The target is a DUF732 domain-containing protein from Oscillatoriales, possibly just one domain of it: MWKPSRIALSLALVLCTATQAKAQDFEEFLQGILTPEEIQVHQQVGSKKAMQLARETCTALNAGDSVTEFATEVAQAIASEGLPQEQLEVRALYSGKIIAVGVAMFCPEHLMQLQELQP

The starting binder is a nanobody: EVQLVESGGGLVQAGGSLRLSCAASGSISSIFSEGWYRQAPGKQRVVVASIEYNDDTYYSNSVKGRFTISRDNAKNTVYLQMNSLKPEDTAVYYCWLLNRALRLYWGQGTQVTVSS

Backbone model:
């Protein structure tokens, strides 16, 4: 078992605990809003990649993209995978929910843009 | 439906303090996050502060260290304590609530005016 100094251990524990709690909250919230088909997509994508997309959403918005521009780019990337149409639709809906949760959790300064994604 | 009612706005001198309240009523099922935006004259509505259901908080750089968001879950009420107020803080303050279904609700706003 690795034994860092007291100062290094305390800092590492704080950072690790905060990161794990944020990731656990993201997963719990996401699981509560996904449909059964979207849960299957999430199991294939995995929590790490879903979190990456959520954080990349905020990176794009902070750089000046609109949420609709970013969501369109993600949908185009999904469409290029050559999947059957039914799978493409579920993947797109899933990705849209990841984008929305990402804004709500990680960049609430862009929260008003979520209204652009809703009918 | 959810209804949000802000209160606590008013006129205050620079350096002063105000406490805003946002009471939520109606079909409050699952709250993901709540917070405050503000809109200065002729400007877009921008984020001030937010609090997630797990009590994680966010503050814009312009208010960090001066404003504090808090929540009383028993009263379905969110508070914004605004200290060291500046004329630049003059705006209509809107509370918002985002539920677990990603529905976003807004209050009608309360005016805060900071005189020099």
């Amino acid at each position: 078992m690795w034994k860092p100094s007291r100062i290094a251990l305390s800092l590492a524990l704080v950072l690790c605990t905060a990161t794990q709690a944020k990731a656990q909250d993201f997963e719990e919230f996401l699981q509560g809003i996904l449909t059964p088909e979207e849960i299957q997509v999430h199991q294939q994508v995995g929590s790490k990649k879903a979190m990456q997309l959520a954080r990349e959403t905020c990176t794009a918005l902070n750089a000046g993209d609109s949420v609709t521009e970013f969501a369109t780019e993600v949908a185009q990337a999904i469409a290029s995978e050559g999947l059957p149409q039914e799978q493409l639709e579920v993947r797109a809906l899933y990705s849209g929910k990841i984008i929305a949760v990402g804004v709500a959790m990680f960049c609430p300064e862009h929260l008003m843009q979520l209204q652009e994604l809703q009918p | 439906e959810v209804q949000l009612v802000e209160s606590g706005g008013g006129l205050v001198q620079a350096g002063g303090s105000l406490r805003l309240s946002c009471a939520a009523s109606g079909s409050i099922s699952s709250i993901f996050s709540e917070g405050w935006y503000r809109q200065a004259p002729g400007k877009q509505r921008v984020v001030v502060a937010s609090i997630e259901y797990n009590d994680d908080t966010y503050y814009s750089n312009s208010v960090k260290g001066r404003f504090t968001i808090s929540r009383d879950n028993a009263k379905n009420t969110v508070y914004l304590q605004m200290n060291s107020l500046k004329p630049e803080d003059t705006a209509v303050y809107y509370c918002w609530l985002l539920n677990r279904a990603l529905r976003l609700y807004w209050g009608q706003g309360t005016q805060v005016t900071v005189s020099s």

Residues are numbered sequentially along each chain, with no antibody numbering scheme. Every structure and outcome here is a computed prediction, and none has been measured.

The site is largely helical. The target's Phe29, Ile33, Ala104 and Met105 form a nonpolar patch, met by the binder's Phe32, Arg100 and Leu102. The target's Leu111 and Met112 lie against the binder's Tyr37, Arg45, Trp96 and Leu104. The binder's CDR2 reaches the target's charged Lys22 and Asp25 and its loop residue Pro108. Each trial mutates the current lead, initially this starting design, and is compared with it.

What does R100K/L102F do in CDR3? The modelled interface holds about level, so the lead is unchanged. Lysine lies against the target's Phe29 as arginine did. Phe102 keeps leucine's contacts with the target's Phe29 and Ile33 and adds Ala100 and Val101, but its backbone no longer hydrogen-bonds to Gln118. Gain and loss may cancel.

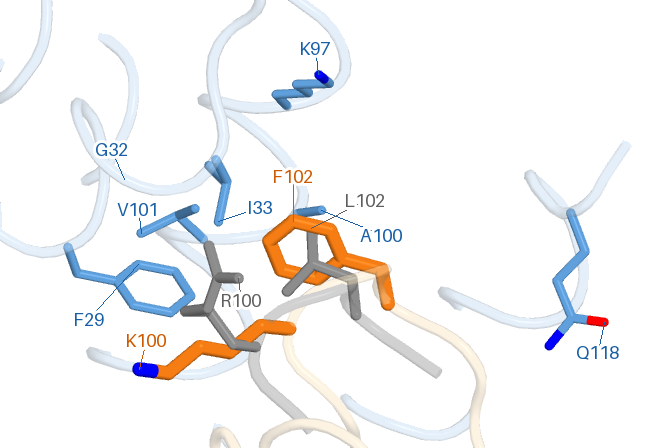
L102F and R100K near the target's Phe29, Ile33 and Val101, with old side chains gray, new ones orange and target residues blue. These views use one predicted model apiece and draw its polar contacts as dashes; the description keeps to bonds found in a majority of the models.

How does Y58D fare in CDR2? The modelled interface deteriorates. Tyr58 rested on the target's Pro108, whereas the variant finds no reliable binding pose. Aspartate probably offers too little surface to the proline ring, and it brings negative charge near the target's Glu109.

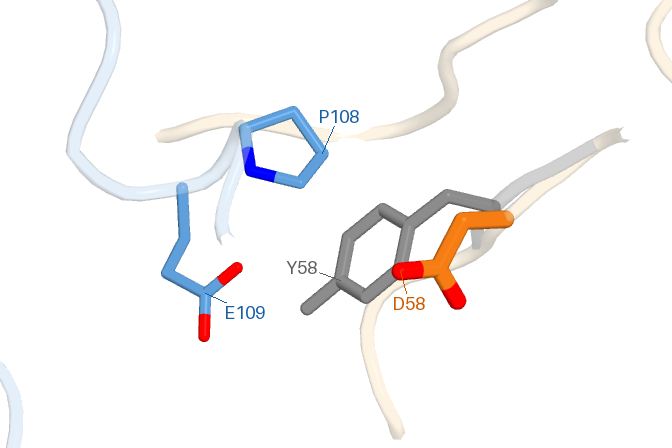
Y58D, laid onto the earlier pose, by the target's Pro108 and Glu109.

And L104P, in CDR3? This mutation makes the modelled interface worse. Leu104 packed against the target's Leu111 and Gln115; with proline, the binder cannot be placed with confidence. Proline has less reach and constrains the backbone, and either could matter.

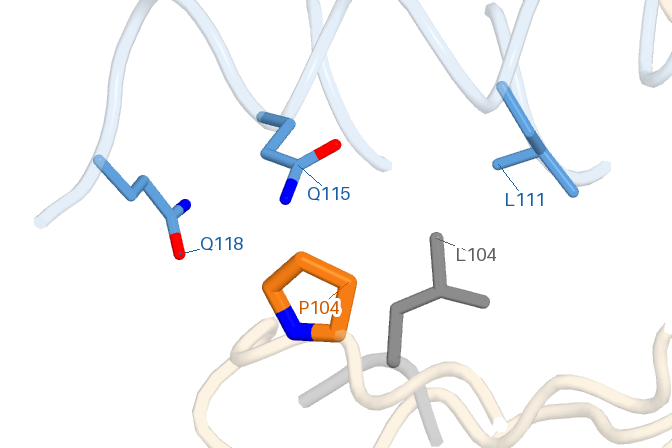
L104P beside the target's Leu111 and Gln115.

What about F32L/L104F, which exchanges two hydrophobic side chains? The modelled interface deteriorates, and the pose becomes uncertain. In CDR1, Phe32 covered the target's Phe29, Ala104 and Met105, while the binder's Leu104 met Leu111 and Gln115. Staying nonpolar is not enough, though either mutation could be responsible.

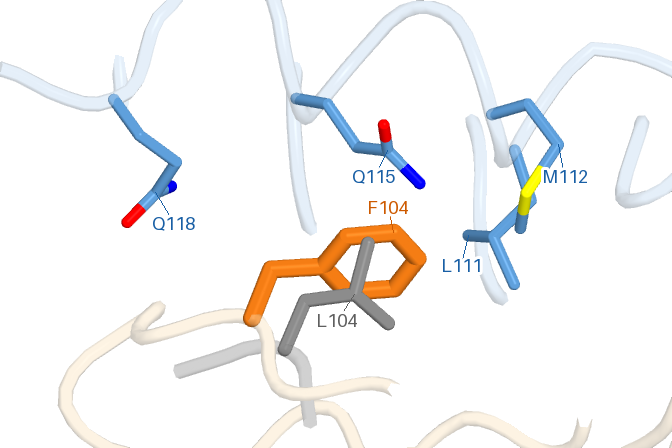
L104F near the target's Leu111, Met112 and Gln115.

Where does F32R/N54L/L104A lead? To a poorer modelled interface, without a dependable pose. It puts a charge against the target's nonpolar patch, removes the Asn54 side chain that hydrogen-bonded to the target's Asp25, and shortens the one facing Leu111. Their effects cannot be separated.

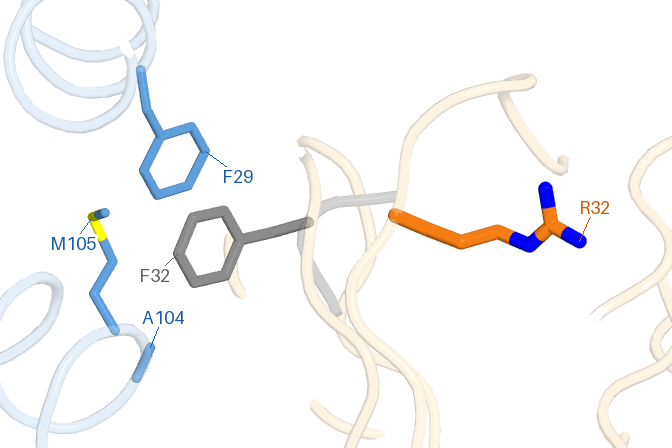
F32R, laid onto the earlier pose, by the target's Phe29, Ala104 and Met105.

How does the complex respond to Y58K/L98Y? The modelled interface deteriorates, leaving no trustworthy arrangement. Lysine removes the ring that sat on the target's Pro108. In CDR3, Leu98 only grazed the target's Ala104 and Leu111, but a tyrosine there might still be too bulky.

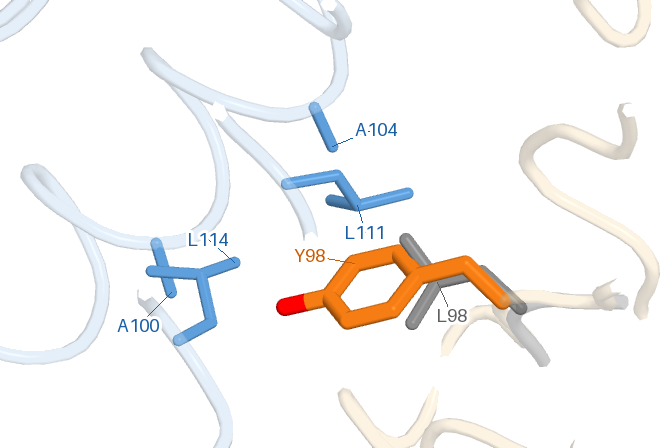
L98Y near the target's Ala104, Leu111 and Leu114.

What happens with L102Y? The modelled interface suffers, and no clear pose replaces the one that held Leu102 against the target's Phe29 and Ile33. Since phenylalanine was tolerated here alongside R100K, the likely trouble is tyrosine's hydroxyl in nonpolar surroundings.

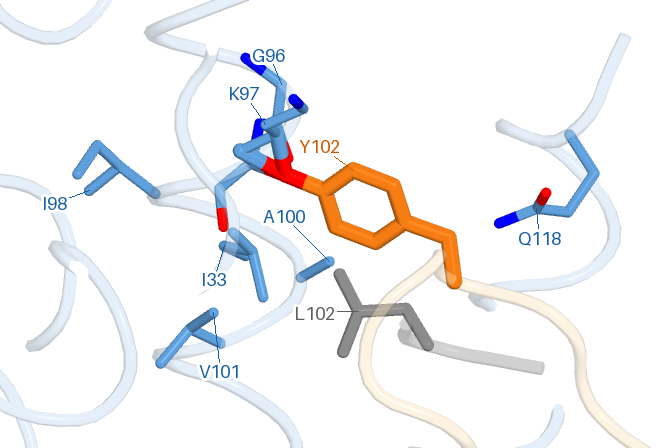
L102Y among the target's Ile33, Lys97, Ala100 and Val101.

What comes of Y53I/Y58K/L104F? The modelled interface deteriorates and the binder's position is left in doubt. Isoleucine cannot make Tyr53's hydrogen bond to the target's Asp25, and the side chains facing Pro108 and Leu111 change too. Both Y58K and L104F appeared in earlier setbacks, so this says little about position 53.

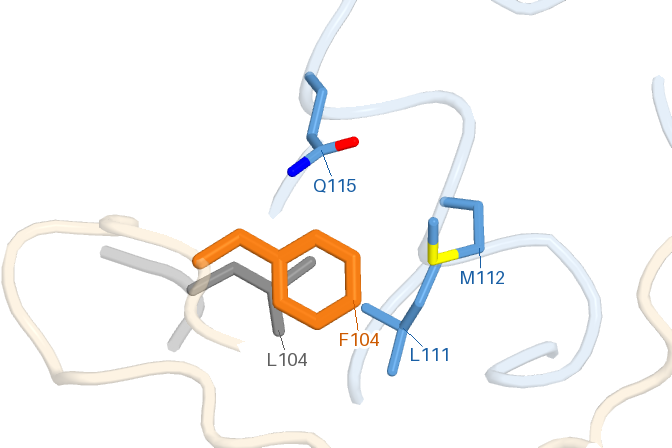
L104F by the target's Leu111, Met112 and Gln115.

What if the only mutation is Y53F? The modelled interface improves, and this becomes the current lead. Without its hydroxyl, the ring gives up the target's Asp25 and packs on Phe29, which may suit it better. The binder's Arg100 gains the target's Ile33, Leu102 gains Lys97 and Tyr37 packs on Leu111, although Glu52 loses its salt bridge to Lys22.

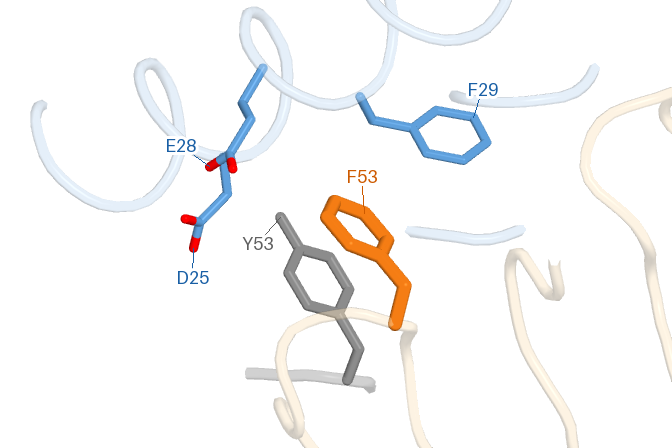
Y53F near the target's Asp25 and Phe29.

Next door, what does N54F do? It makes no real difference to the modelled interface and is not kept. Phenylalanine still touches the target's Asp25 but lacks asparagine's hydrogen bond, and the binder's Phe53 slips off the target's Phe29. That bond appears dispensable.

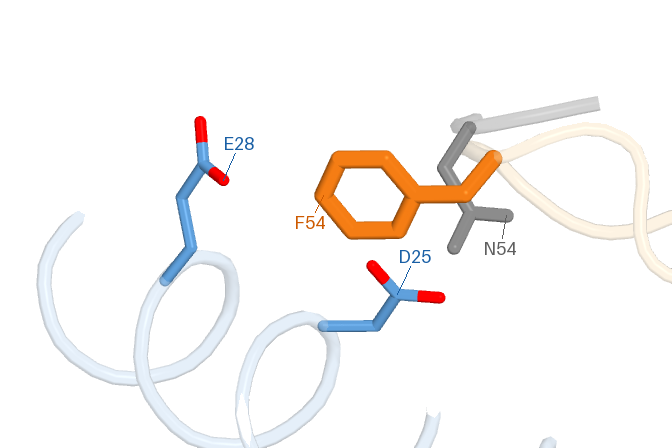
N54F beside the target's Asp25 and Glu28.

How does Y58W/R103I turn out? The modelled interface improves, and both mutations are carried forward. Tryptophan's broader ring extends from the target's Pro108 to Glu109, while position 103 in CDR3 only brushes Gln118, before and after. The binder's Arg45 gains a hydrogen bond to the target's Gln115 and Leu104 reaches Met112, as Tyr37 gives up hydrogen bonds to the target's backbone. The contacts suggest tryptophan matters more, but this trial does not isolate it.

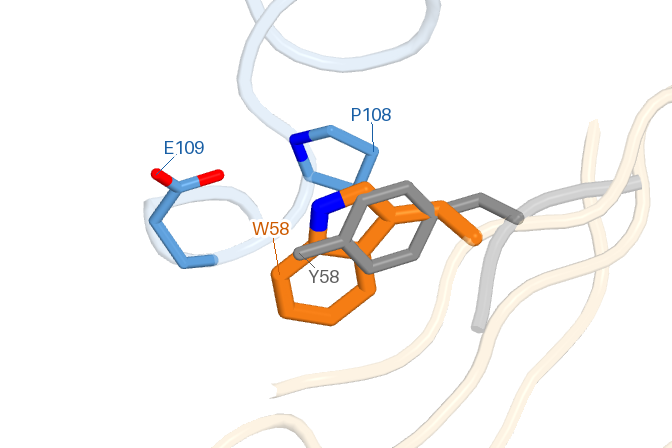
Y58W against the target's Pro108 and Glu109.

What is the effect of F32L/N54T/R100E? The modelled interface improves greatly, giving a new lead. Leu32 keeps the target's Phe29, Val101 and Ala104 but releases Met105, which the binder's Phe53 takes up. Thr54 packs on the target's Asp25 instead of hydrogen-bonding, and Glu100 scarcely meets Phe29 and Ile33, where arginine packed. The binder's Glu52 regains its salt bridge to the target's Lys22, and Asp56 no longer crowds the like-charged Asp25. Better charge pairing may contribute, though no single mutation can claim the gain.

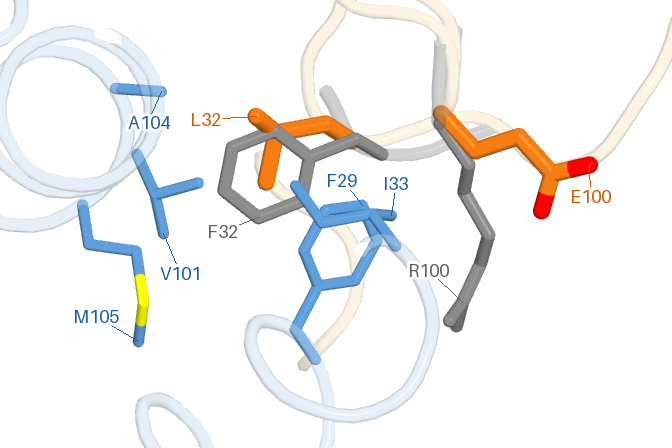
F32L and R100E near the target's Phe29, Ile33, Val101 and Met105.

And L98Y/L102D, both in CDR3? The modelled interface deteriorates sharply, with no credible pose. Leu102 had lain against the target's Ile33, Lys97 and Ala100, and burying aspartate there would probably be costly despite the nearby lysine. Tyr98 also adds bulk where leucine only skimmed the target.

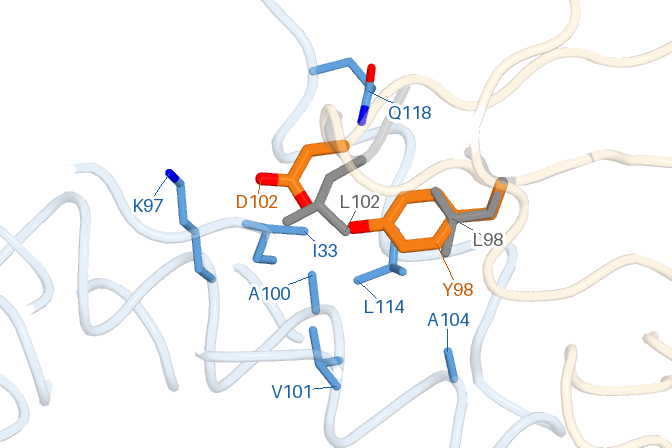
L102D and L98Y, laid onto the earlier pose, near the target's Ile33, Lys97 and Ala104.

What follows from W58K/I103V? The modelled interface worsens. Lys58 touches the target's Phe106 and Pro108 but leaves Glu109, despite their opposite charges, and Val103 has no lasting contact. The binder's Tyr37 recovers backbone hydrogen bonds, but Arg45 loses the target's Gln115, Leu102 loses Ile33 and Leu104 loses Met112. The packing seems to be worth more than those bonds.

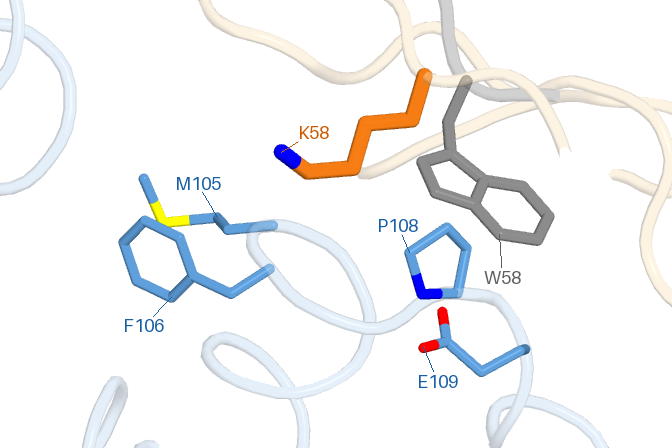
W58K near the target's Phe106, Pro108 and Glu109.

What does S30R do in CDR1? The modelled interface improves, and the mutation joins the lead. Serine made no consistent contact, whereas arginine reaches the target's Phe29. Its long chain and flat, charged tip are well suited to lying against an aromatic ring, which may explain the gain.

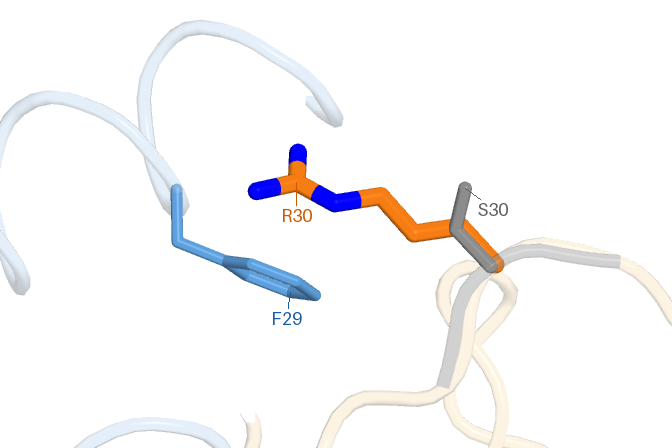
S30R beside the target's Phe29.

How about L104N? The result is a steep deterioration of the modelled interface. Asparagine keeps the target's Gln115 but loses Leu111 and Met112, presumably being too polar for them. The binder's Arg45 hydrogen bond, Glu52 salt bridge and Trp96 contact with the target's Met112 also go, and new contacts elsewhere do not compensate.

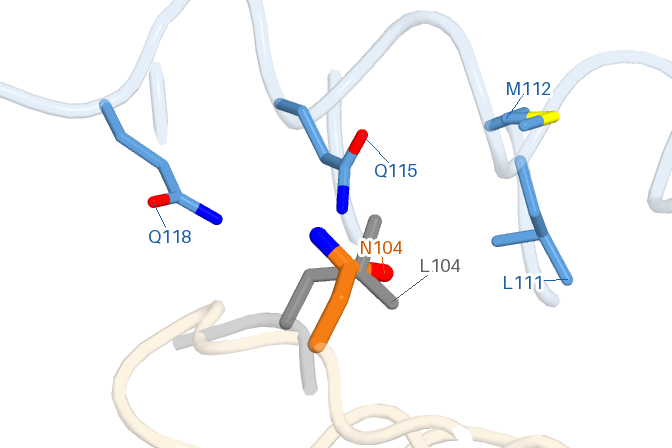
L104N near the target's Leu111, Met112 and Gln115.

What if W58Y restores the original residue? The modelled interface deteriorates badly. Tyrosine still touches the target's Pro108 and Glu109, so the local contacts do not explain the drop. Farther off, the binder's Trp96 and Leu104 lose the target's Met112 and Arg45 loses Gln115, while Tyr37 gains backbone hydrogen bonds and Trp106 meets Met112. Tryptophan at 58 may set how this whole face sits.

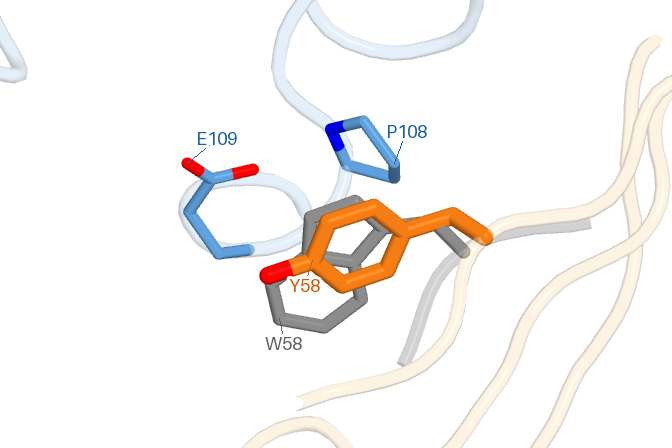
W58Y against the target's Pro108 and Glu109.

The best design carries S30R/F32L/Y53F/N54T/Y58W/R100E/R103I, and its confidently modelled interface is far better than the starting one: EVQLVESGGGLVQAGGSLRLSCAASGSISRILSEGWYRQAPGKQRVVVASIEFTDDTWYSNSVKGRFTISRDNAKNTVYLQMNSLKPEDTAVYYCWLLNEALILYWGQGTQVTVSS

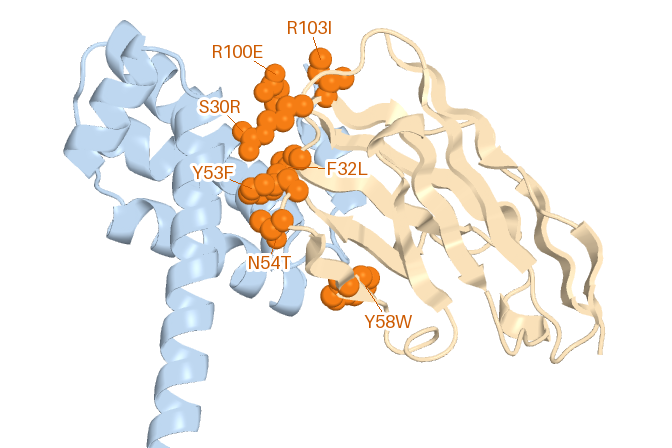
The final complex, with the target pale blue, the binder pale orange and side chains that differ from the start as orange spheres.

Against this target, the predictions favor covering two nonpolar patches. Around the target's Phe29, Ile33, Val101 and Met105, they favor the binder's Arg30, Phe53 and Leu102, along with Leu32, which arrived together with Thr54 and Glu100. Around the target's Leu111 and Met112, they favor Leu104, supported by Tyr37, Arg45 and Trp96, with tryptophan at 58 on the neighboring Pro108 and Glu109. At the rim, the binder's acidic Glu52 and Asp56 pair with the target's Lys22 and Arg45 hydrogen-bonds to Gln115, while hydrogen bonds to Asp25 appear unnecessary.

The predictions argue against aspartate or tyrosine in place of the ring favored at binder position 58, proline or asparagine at 104, and tyrosine at 102. Lysine at 58, arginine at 32, tyrosine at 98, aspartate at 102 and phenylalanine or alanine at 104 are also suspect, though each was tried only in combination.